The target is an archaeal non-specific serine/threonine protein kinase, or possibly one domain of it.

Target sequence: MAGDGWLPWISLETIHLGAEAEVISGTWIGRDAVLKRRIPRGYRHPVLERNLSRQRIFAEARILVRLCENGIKSPILFGIDPVEGWIMMSKIGGRSLAQILKEDSDDEVEYKLGQAIREIHSSGISHGDVTTMNAIWCDDDVILIDYGLGRLVAEMEHFGLDLHSLHECLSAHHVDRSKSMERVLEGYLDNSKSDNFDAREVVHRFEAIRGRVRYHA

Starting binder sequence: DRGKERLRRQADEVLEELREVMDSDDADIFFDIFEVIYERSDSDERVLEAFIEFLRRLLEPKKK

Here is the predicted structure of the unmutated complex.
């Protein structure tokens, strides 16, 4: 069982089973935890498979460590095993924004999502897969999860793509919330932290990415 | 506390051994993980012991 060699890990249930990875809920030393492991595919050469798994695991681990060092709410890294191909972290309690936005008319949630994205961008980090499924509402705040596609030293284009990814998600799955992206951008641009990050340039880049799609309706 | 400080010394020793056998950038991740666990260990020495045991397994001879 994944994580069995890391006493005292106790596996409870698979939360998600995808094509490339399995996410397992459990406890580690009495603490709620999530273990993400690569699903072995027999058609890949073992050396290539191990190298790709190692790269993905270390990249995600580096991001989680940096988030913690910067005081950003995130899963706490509990451990990795680059040989067996897994990463373990604290389980973020709460409900996904995908659920909340379908049930709630209050737009404070979108504003806080914008602030959460701004916070990681201000630290040089892009998420790489910003969706309402990868955002958890916890203790009146938004916590981003699943940094498996993130970049530790991101560039302006990556920051713009994070906002674009969220825009696409909101447009596809939350159409009845007509002002959701506008509210996200308000939170993103809120400069209450007094940092030097050029959030307005990121918004300009996001708008440029959107403008590359011609409208013919 | 004395037990937690002893475990820190044990972890530091194993972490330095890892630095000798793996890429320094990768080994540094385990140093960073340790600091996170150590700072967030509420007097819970079992968290630190589990981490040290895991590090020792990384140093075991290769299997195949």
């Amino acid at each position: 069982m994944a994580g069995d060699g890391w006493l005292p890990w106790i596996s409870l249930e698979t939360i998600h089973l995808g094509a490339e990875a399995e996410v397992i809920s459990g406890t580690w030393i009495g603490r709620d935890a999530v273990l993400k492991r690569r699903i072995p595919r027999g058609y890949r050469h073992p050396v290539l498979e191990r190298n790709l798994s190692r790269q993905r695991i270390f990249a995600e681990a580096r991001i989680l460590v940096r988030l913690c060092e910067n005081g950003i709410k995130s899963p706490i890294l509990f451990g990795i095993d680059p040989v067996e191909g897994w990463i373990m972290m604290s389980k973020i309690g709460g409900r996904s924004l995908a659920q909340i936005l379908k049930e709630d008319s209050d737009d404070e949630v979108e504003y806080k999502l914008g602030q959460a994205i701004r916070e990681i961008h201000s630290s040089g980090i892009s998420h790489g897969d910003v969706t309402t499924m990868n955002a958890i509402w916890c203790d009146d705040d938004v916590i981003l999860i699943d940094y498996g596609l993130g970049r530790l030293v991101a560039e302006m284009e990556h920051f713009g793509l994070d906002l674009h990814s969220l825009h696409e998600c909101l447009s596809a799955h939350h159409v009845d919330r007509s002002k959701s992206m506008e509210r996200v951008l308000e939170g993103y641009l809120d400069n209450s932290k007094s940092d030097n990050f050029d959030a307005r340039e990121v918004v300009h880049r996001f708008e440029a990415i959107r403008g590359r799609v011609r409208y013919h309706a | 506390d004395r037990g937690k400080e002893r475990l820190r010394r044990q972890a530091d020793e194993v972490l330095e051994e890892l630095r000798e056998v793996m890429d320094s950038d990768d080994a540094d991740i385990f140093f960073d993980i340790f600091e996170v666990i150590y700072e967030r260990s509420d007097s819970d020495e079992r968290v630190l012991e589990a981490f040290i045991e895991f590090l020792r397994r990384l140093l075991e001879p290769k299997k195949k």

All structures and binding effects described here are computed predictions, not measurements.

Is the candidate with binder mutations F30I and F54Y predicted to strengthen or weaken binding?

Result: It is predicted to weaken it. In the starting design, Phe30 on helix 2 rests against target Phe58 and Ile80, while Phe54 on helix 3 meets target Trp6, Ile80 and Asp81. The candidate cannot be placed reliably on the target, so contacts do not explain the loss. The starting design remains the template, the best design so far and the basis for the next candidate.

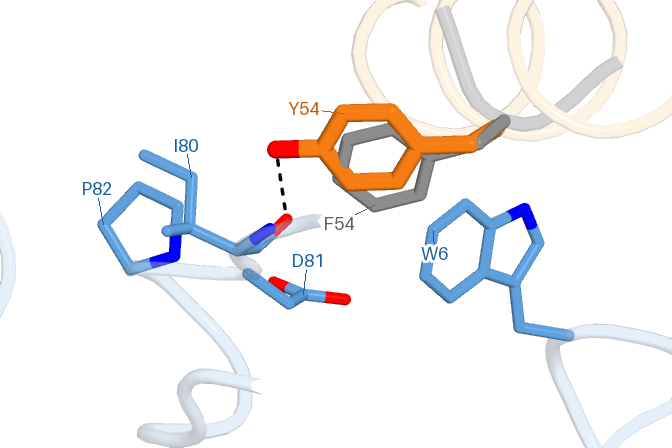
F54Y near target Trp6, Ile80, Asp81 and Pro82, with the old side chain gray, the new one orange and target residues blue. The close-ups each come from a single predicted structure, whose polar contacts are dashed; the text follows the consensus of the predictions, so the two can differ.

Is the D26E and F54I candidate worth pursuing for binding?

Result: Yes, it is predicted to bind far better. On helix 2, Glu26 keeps the salt bridge to target Arg54, while binder Asp25 takes over the one to target Arg62. Ile54 leaves target Ile80 and Asp81 for a hydrophobic group of target residues, Trp6, Leu7 and Trp86. Giving each arginine its own acid may help, as may the smaller side chain at 54, but neither mutation is tested alone. This candidate becomes the template.

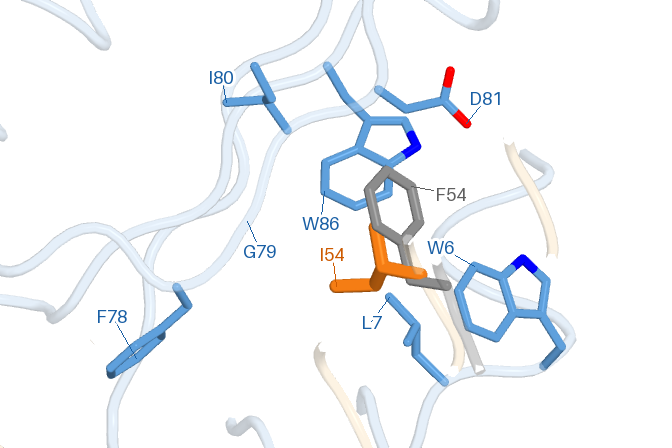
F54I among target Trp6, Leu7, Ile80, Asp81 and Trp86.

Does combining E26K and V47E sacrifice binding strength?

Result: Yes, predicted strength falls. Lys26 still touches target Phe58 but cannot pair with target Arg54. On helix 3, Glu47 forms a salt bridge with target Arg31 and gives up valine's contact with target Trp28. Either the reversed charge or the lost hydrophobic packing could be responsible. The template is unchanged.

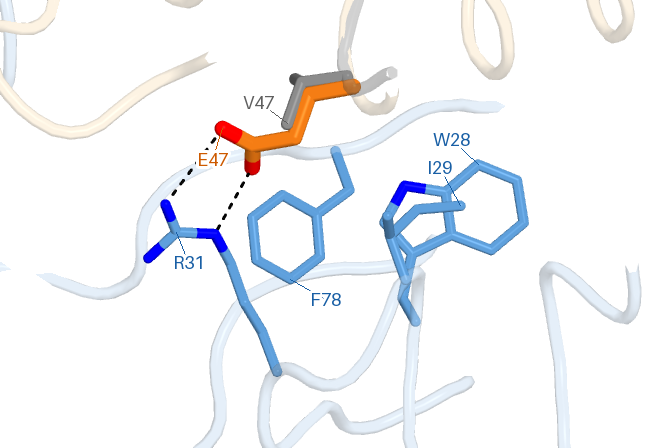
V47E beside target Trp28, Ile29, Arg31 and Phe78.

How would I33Y change the interaction with the target?

Result: It is expected to weaken it greatly. Ile33 on helix 2 nestles against target Leu77 and Ile80. Tyrosine touches target Val65, Leu77 and Phe78 and hydrogen-bonds to the backbone of the latter two, yet binder Phe30, Asp32 and Ile37 each lose a contact. The ring probably disturbs the surrounding fit by more than its hydrogen bonds repay. The template keeps Ile33.

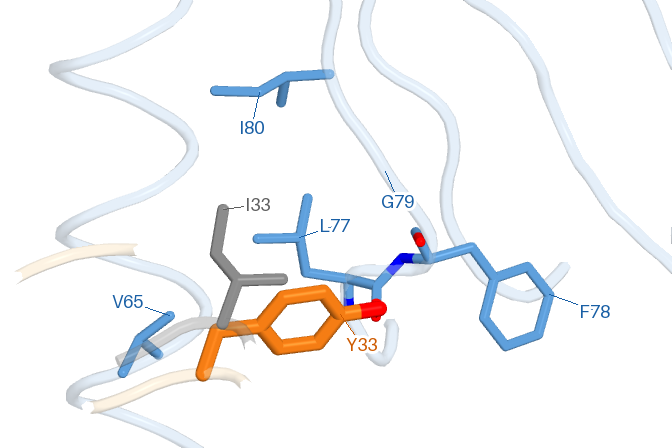
I33Y with target Val65, Leu77, Phe78 and Ile80.

Does E26I hurt or help binding to the target?

Result: It hurts predicted binding severely. Isoleucine preserves the contact with target Phe58 but removes the salt bridge to target Arg54, and the neighboring bridge from binder Asp25 to target Arg62 also disappears. This single mutation suggests that packing is not enough at position 26 and that its negative charge matters. Glu26 stays.

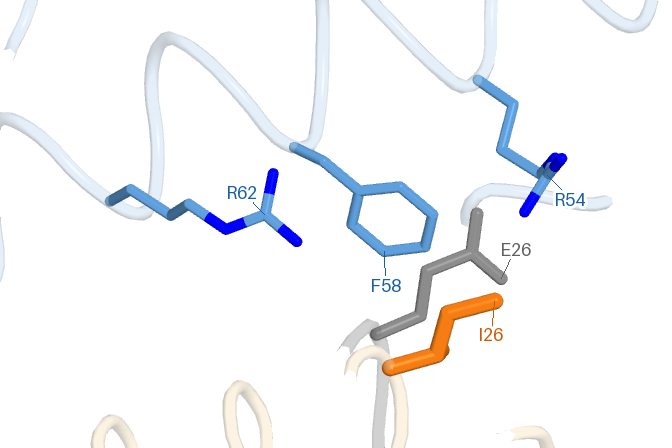
E26I next to target Arg54, Phe58 and Arg62.

Is the interaction likely to be reinforced by K62G?

Result: No, modelled binding is left about as it is. Lys62, in the binder's C-terminal loop, forms a salt bridge with target Asp81, whereas glycine makes no lasting contact. A charge pair so near the chain end may be too mobile to contribute much. The template retains Lys62.

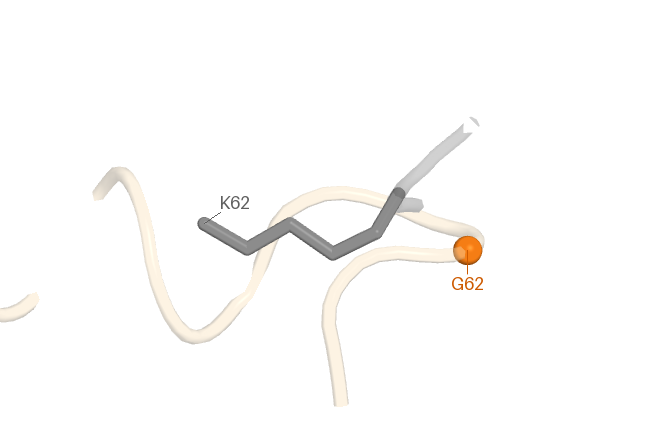
K62G, with the old binder laid onto the new pose.

Is the I37H candidate predicted to strengthen or weaken binding?

Result: It is predicted to strengthen it. Ile37 on helix 2 leans against Phe78, in a target strand. Histidine keeps that contact and adds a hydrogen bond to the same residue's backbone, which a hydrocarbon side chain cannot make. This plausibly explains the gain, although binder Asp42 and Arg46 also acquire hydrogen bonds, to target Arg31 and Ile29 respectively. His37 joins the template.

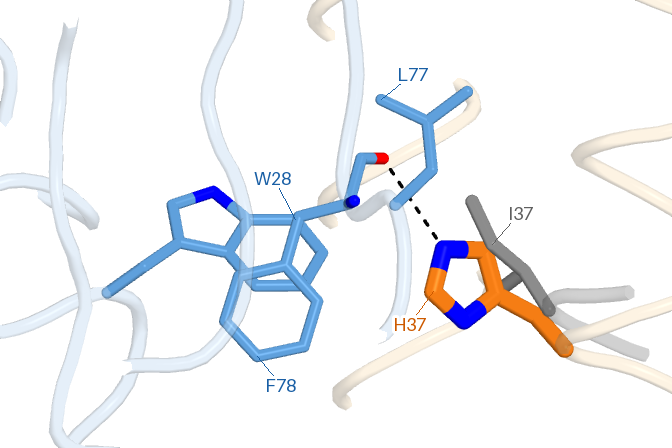
I37H alongside target Trp28, Leu77 and Phe78.

Is the R46Y candidate worth pursuing?

Result: Not for binding, which is predicted to stay about the same. Arg46 on helix 3 hydrogen-bonds to the backbone of target Ile29, and tyrosine only grazes that residue. This particular bond therefore seems dispensable. The mutation is not carried forward.

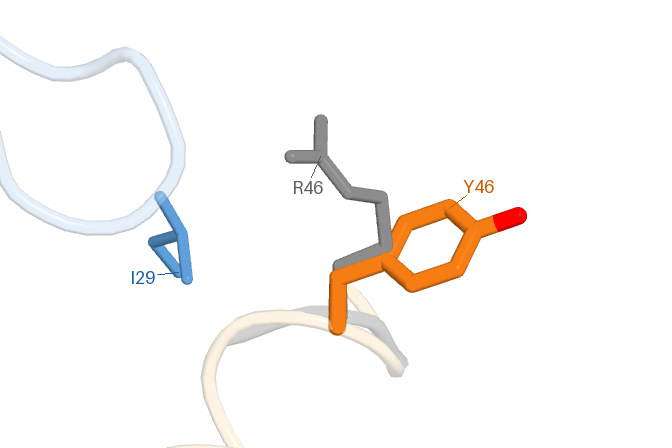
R46Y near target Ile29.

Does H37F sacrifice binding strength?

Result: Yes, computed binding is weaker. Phenylalanine lies against target Trp28 and Phe78 but lacks the ring nitrogen that bonds to the target's backbone. Since histidine outperforms both isoleucine and phenylalanine, its advantage probably comes from hydrogen bonding more than from having a ring. His37 remains in the template.

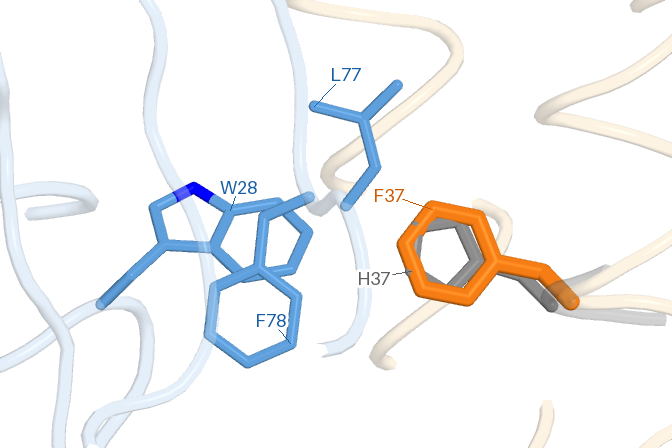
H37F with target Trp28, Leu77 and Phe78.

How would R40A together with D44P change the interaction?

Result: The pair is predicted to weaken it sharply. Both sit in the loop between binder helices 2 and 3. Alanine loses Arg40's contact with target Ile76, while position 44 only brushes the target before and after. Binder Arg46, Val47 and Ala50 also lose contacts, so proline may distort the start of helix 3, but its effect cannot be separated from that of R40A. Neither is kept.

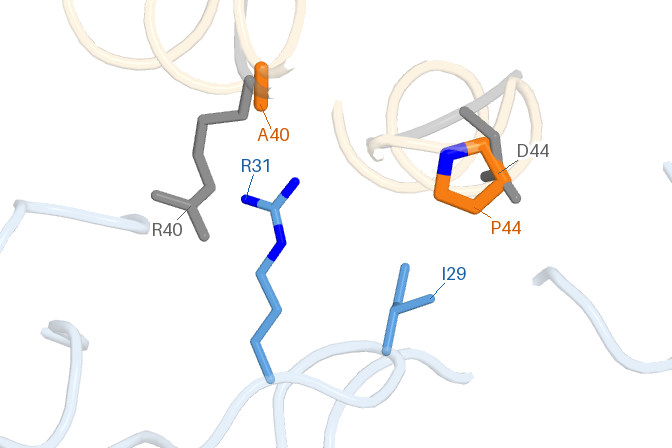
R40A and D44P near target Ile29 and Arg31, with the old binder laid onto the new pose.

Do I29Y and V47M together hurt or help binding?

Result: They hurt predicted binding greatly. On binder helix 2, Tyr29 keeps isoleucine's contacts with target Phe58 and Arg62 and adds a hydrogen bond to that arginine, which loses its salt bridge with binder Asp25. Met47 stays on target Trp28 and Ile29 but trades Arg31 for Phe78. Either larger side chain might upset the fit. The template stands.

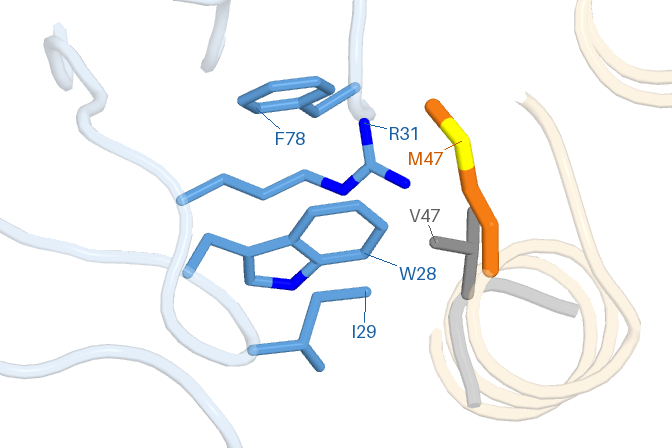
V47M among target Trp28, Ile29, Arg31 and Phe78.

Is I33F likely to reinforce the interaction?

Result: No, it is expected to undermine it badly. In this template Ile33 touches target Leu77. Phenylalanine also reaches target Phe78 and Gly79, but binder His37 loses its hydrogen bond, and binder Phe30 and Asp32 lose contacts as they do with I33Y. Both aromatic replacements fare poorly, which points to bulk as the problem. Ile33 is retained.

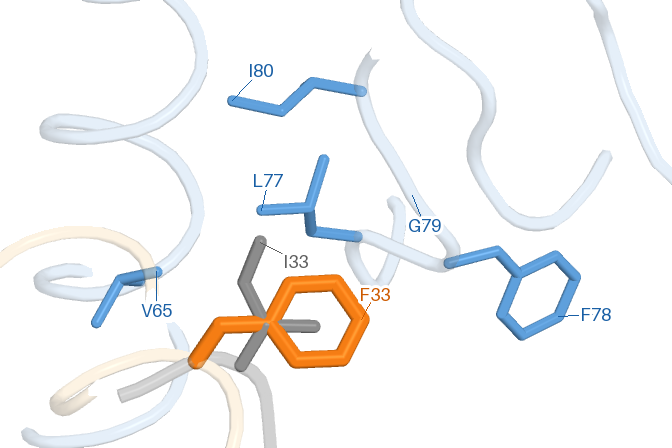
I33F beside target Val65, Leu77, Phe78 and Gly79.

Is the A50G candidate predicted to strengthen or weaken binding?

Result: Neither; predicted binding stays about the same. Ala50 on helix 3 sits against target Trp28 and Ile29, and glycine keeps only a faint contact with the tryptophan. The methyl group may contribute little, or a salt bridge gained between binder Asp44 and target Arg31 may compensate. The template keeps Ala50.

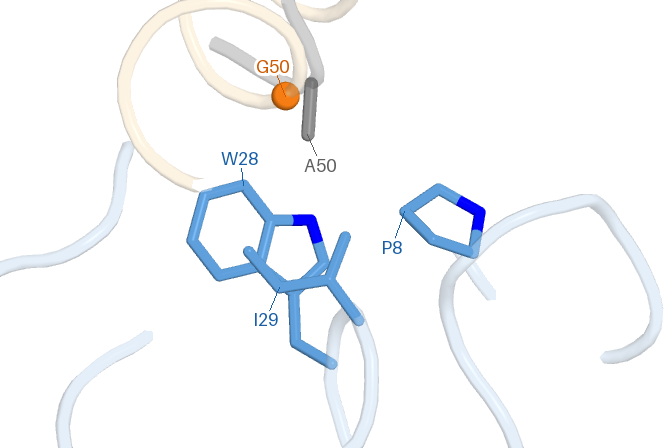
A50G near target Pro8, Trp28 and Ile29.

Is the A27V candidate worth pursuing for binding?

Result: No, computed binding is essentially unchanged. Position 27 lies on binder helix 2, but neither alanine nor valine makes a persistent contact with the target, so the added hydrophobic surface presumably goes unused. The template is left as it is.

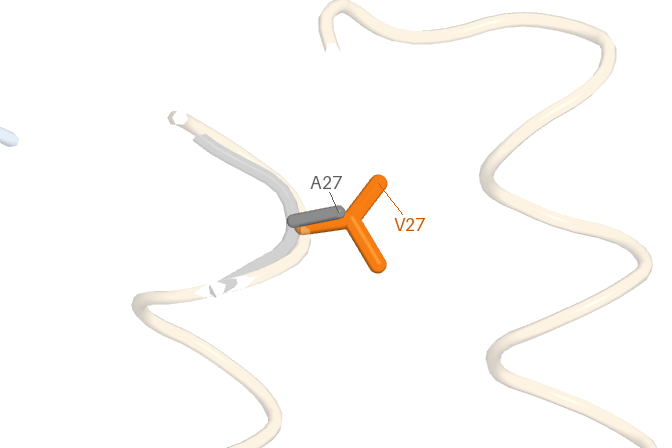
A27V on the binder.

Does combining I54Y and L58F sacrifice binding strength?

Result: Yes, the predicted loss is large. On helix 3, Ile54 now contacts target Trp28 and Trp86. Tyrosine meets target Trp6 and Trp86 and hydrogen-bonds to the backbone of target Ile80, while binder position 58 touches target Asp81 with either side chain. Across on helix 2, Asp25 loses its salt bridge and Phe30 loses packing, suggesting that the added bulk shifts the binder. Neither mutation can be blamed alone, and neither is kept.

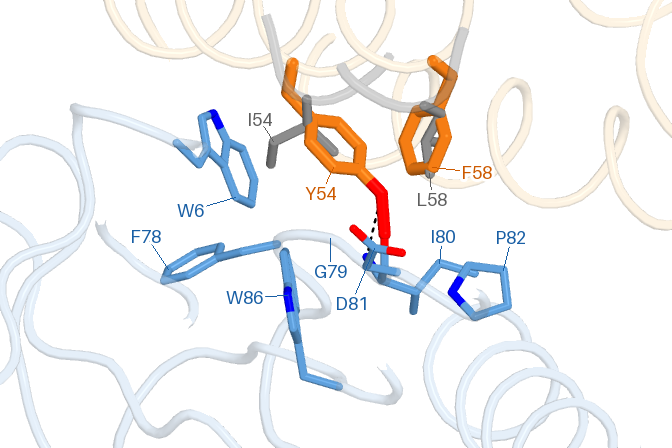
I54Y and L58F with target Trp6, Ile80, Asp81 and Trp86.

The best design overall carries D26E, F54I and I37H. It is predicted to bind far better than the starting design, with a confidently modelled interface.

Final binder sequence: DRGKERLRRQADEVLEELREVMDSDEADIFFDIFEVHYERSDSDERVLEAFIEILRRLLEPKKK

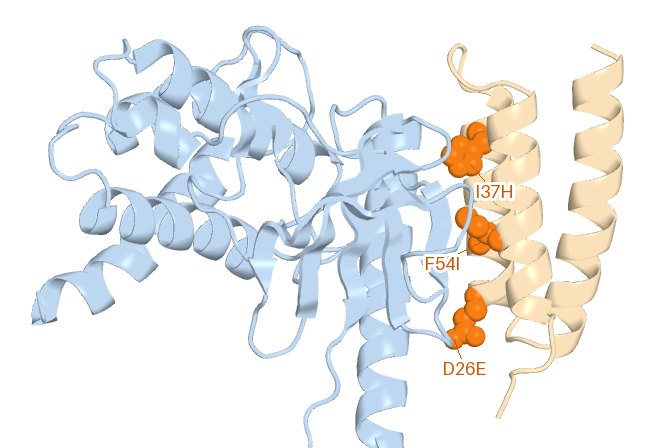
The whole final complex, with the target pale blue, the binder pale orange and the side chains changed by D26E, I37H and F54I as orange spheres.

For this target, the predictions favor acids at binder positions 25 and 26, facing target Arg62 and Arg54, and histidine at 37 to bond with the backbone of target Phe78. Between them, binder Ile29 and Phe30 cover target Phe58, and a compact Ile33 fits against target Leu77. On helix 3, modest hydrophobic side chains appear suitable, with Val47 on target Trp28 and Ile54 on target Trp28 and Trp86, although both positions are changed only in pairs. The mutations tried at 27, 46, 50 and 62 make little difference.

The predictions disfavor removing the acid at 26, placing an aromatic ring at 33 or giving up the hydrogen bond at 37. Paired mutations also suggest caution with tyrosine at 29 or 54 and with changes to the loop at 40 and 44. A new contact tends not to pay when it comes at the cost of established ones.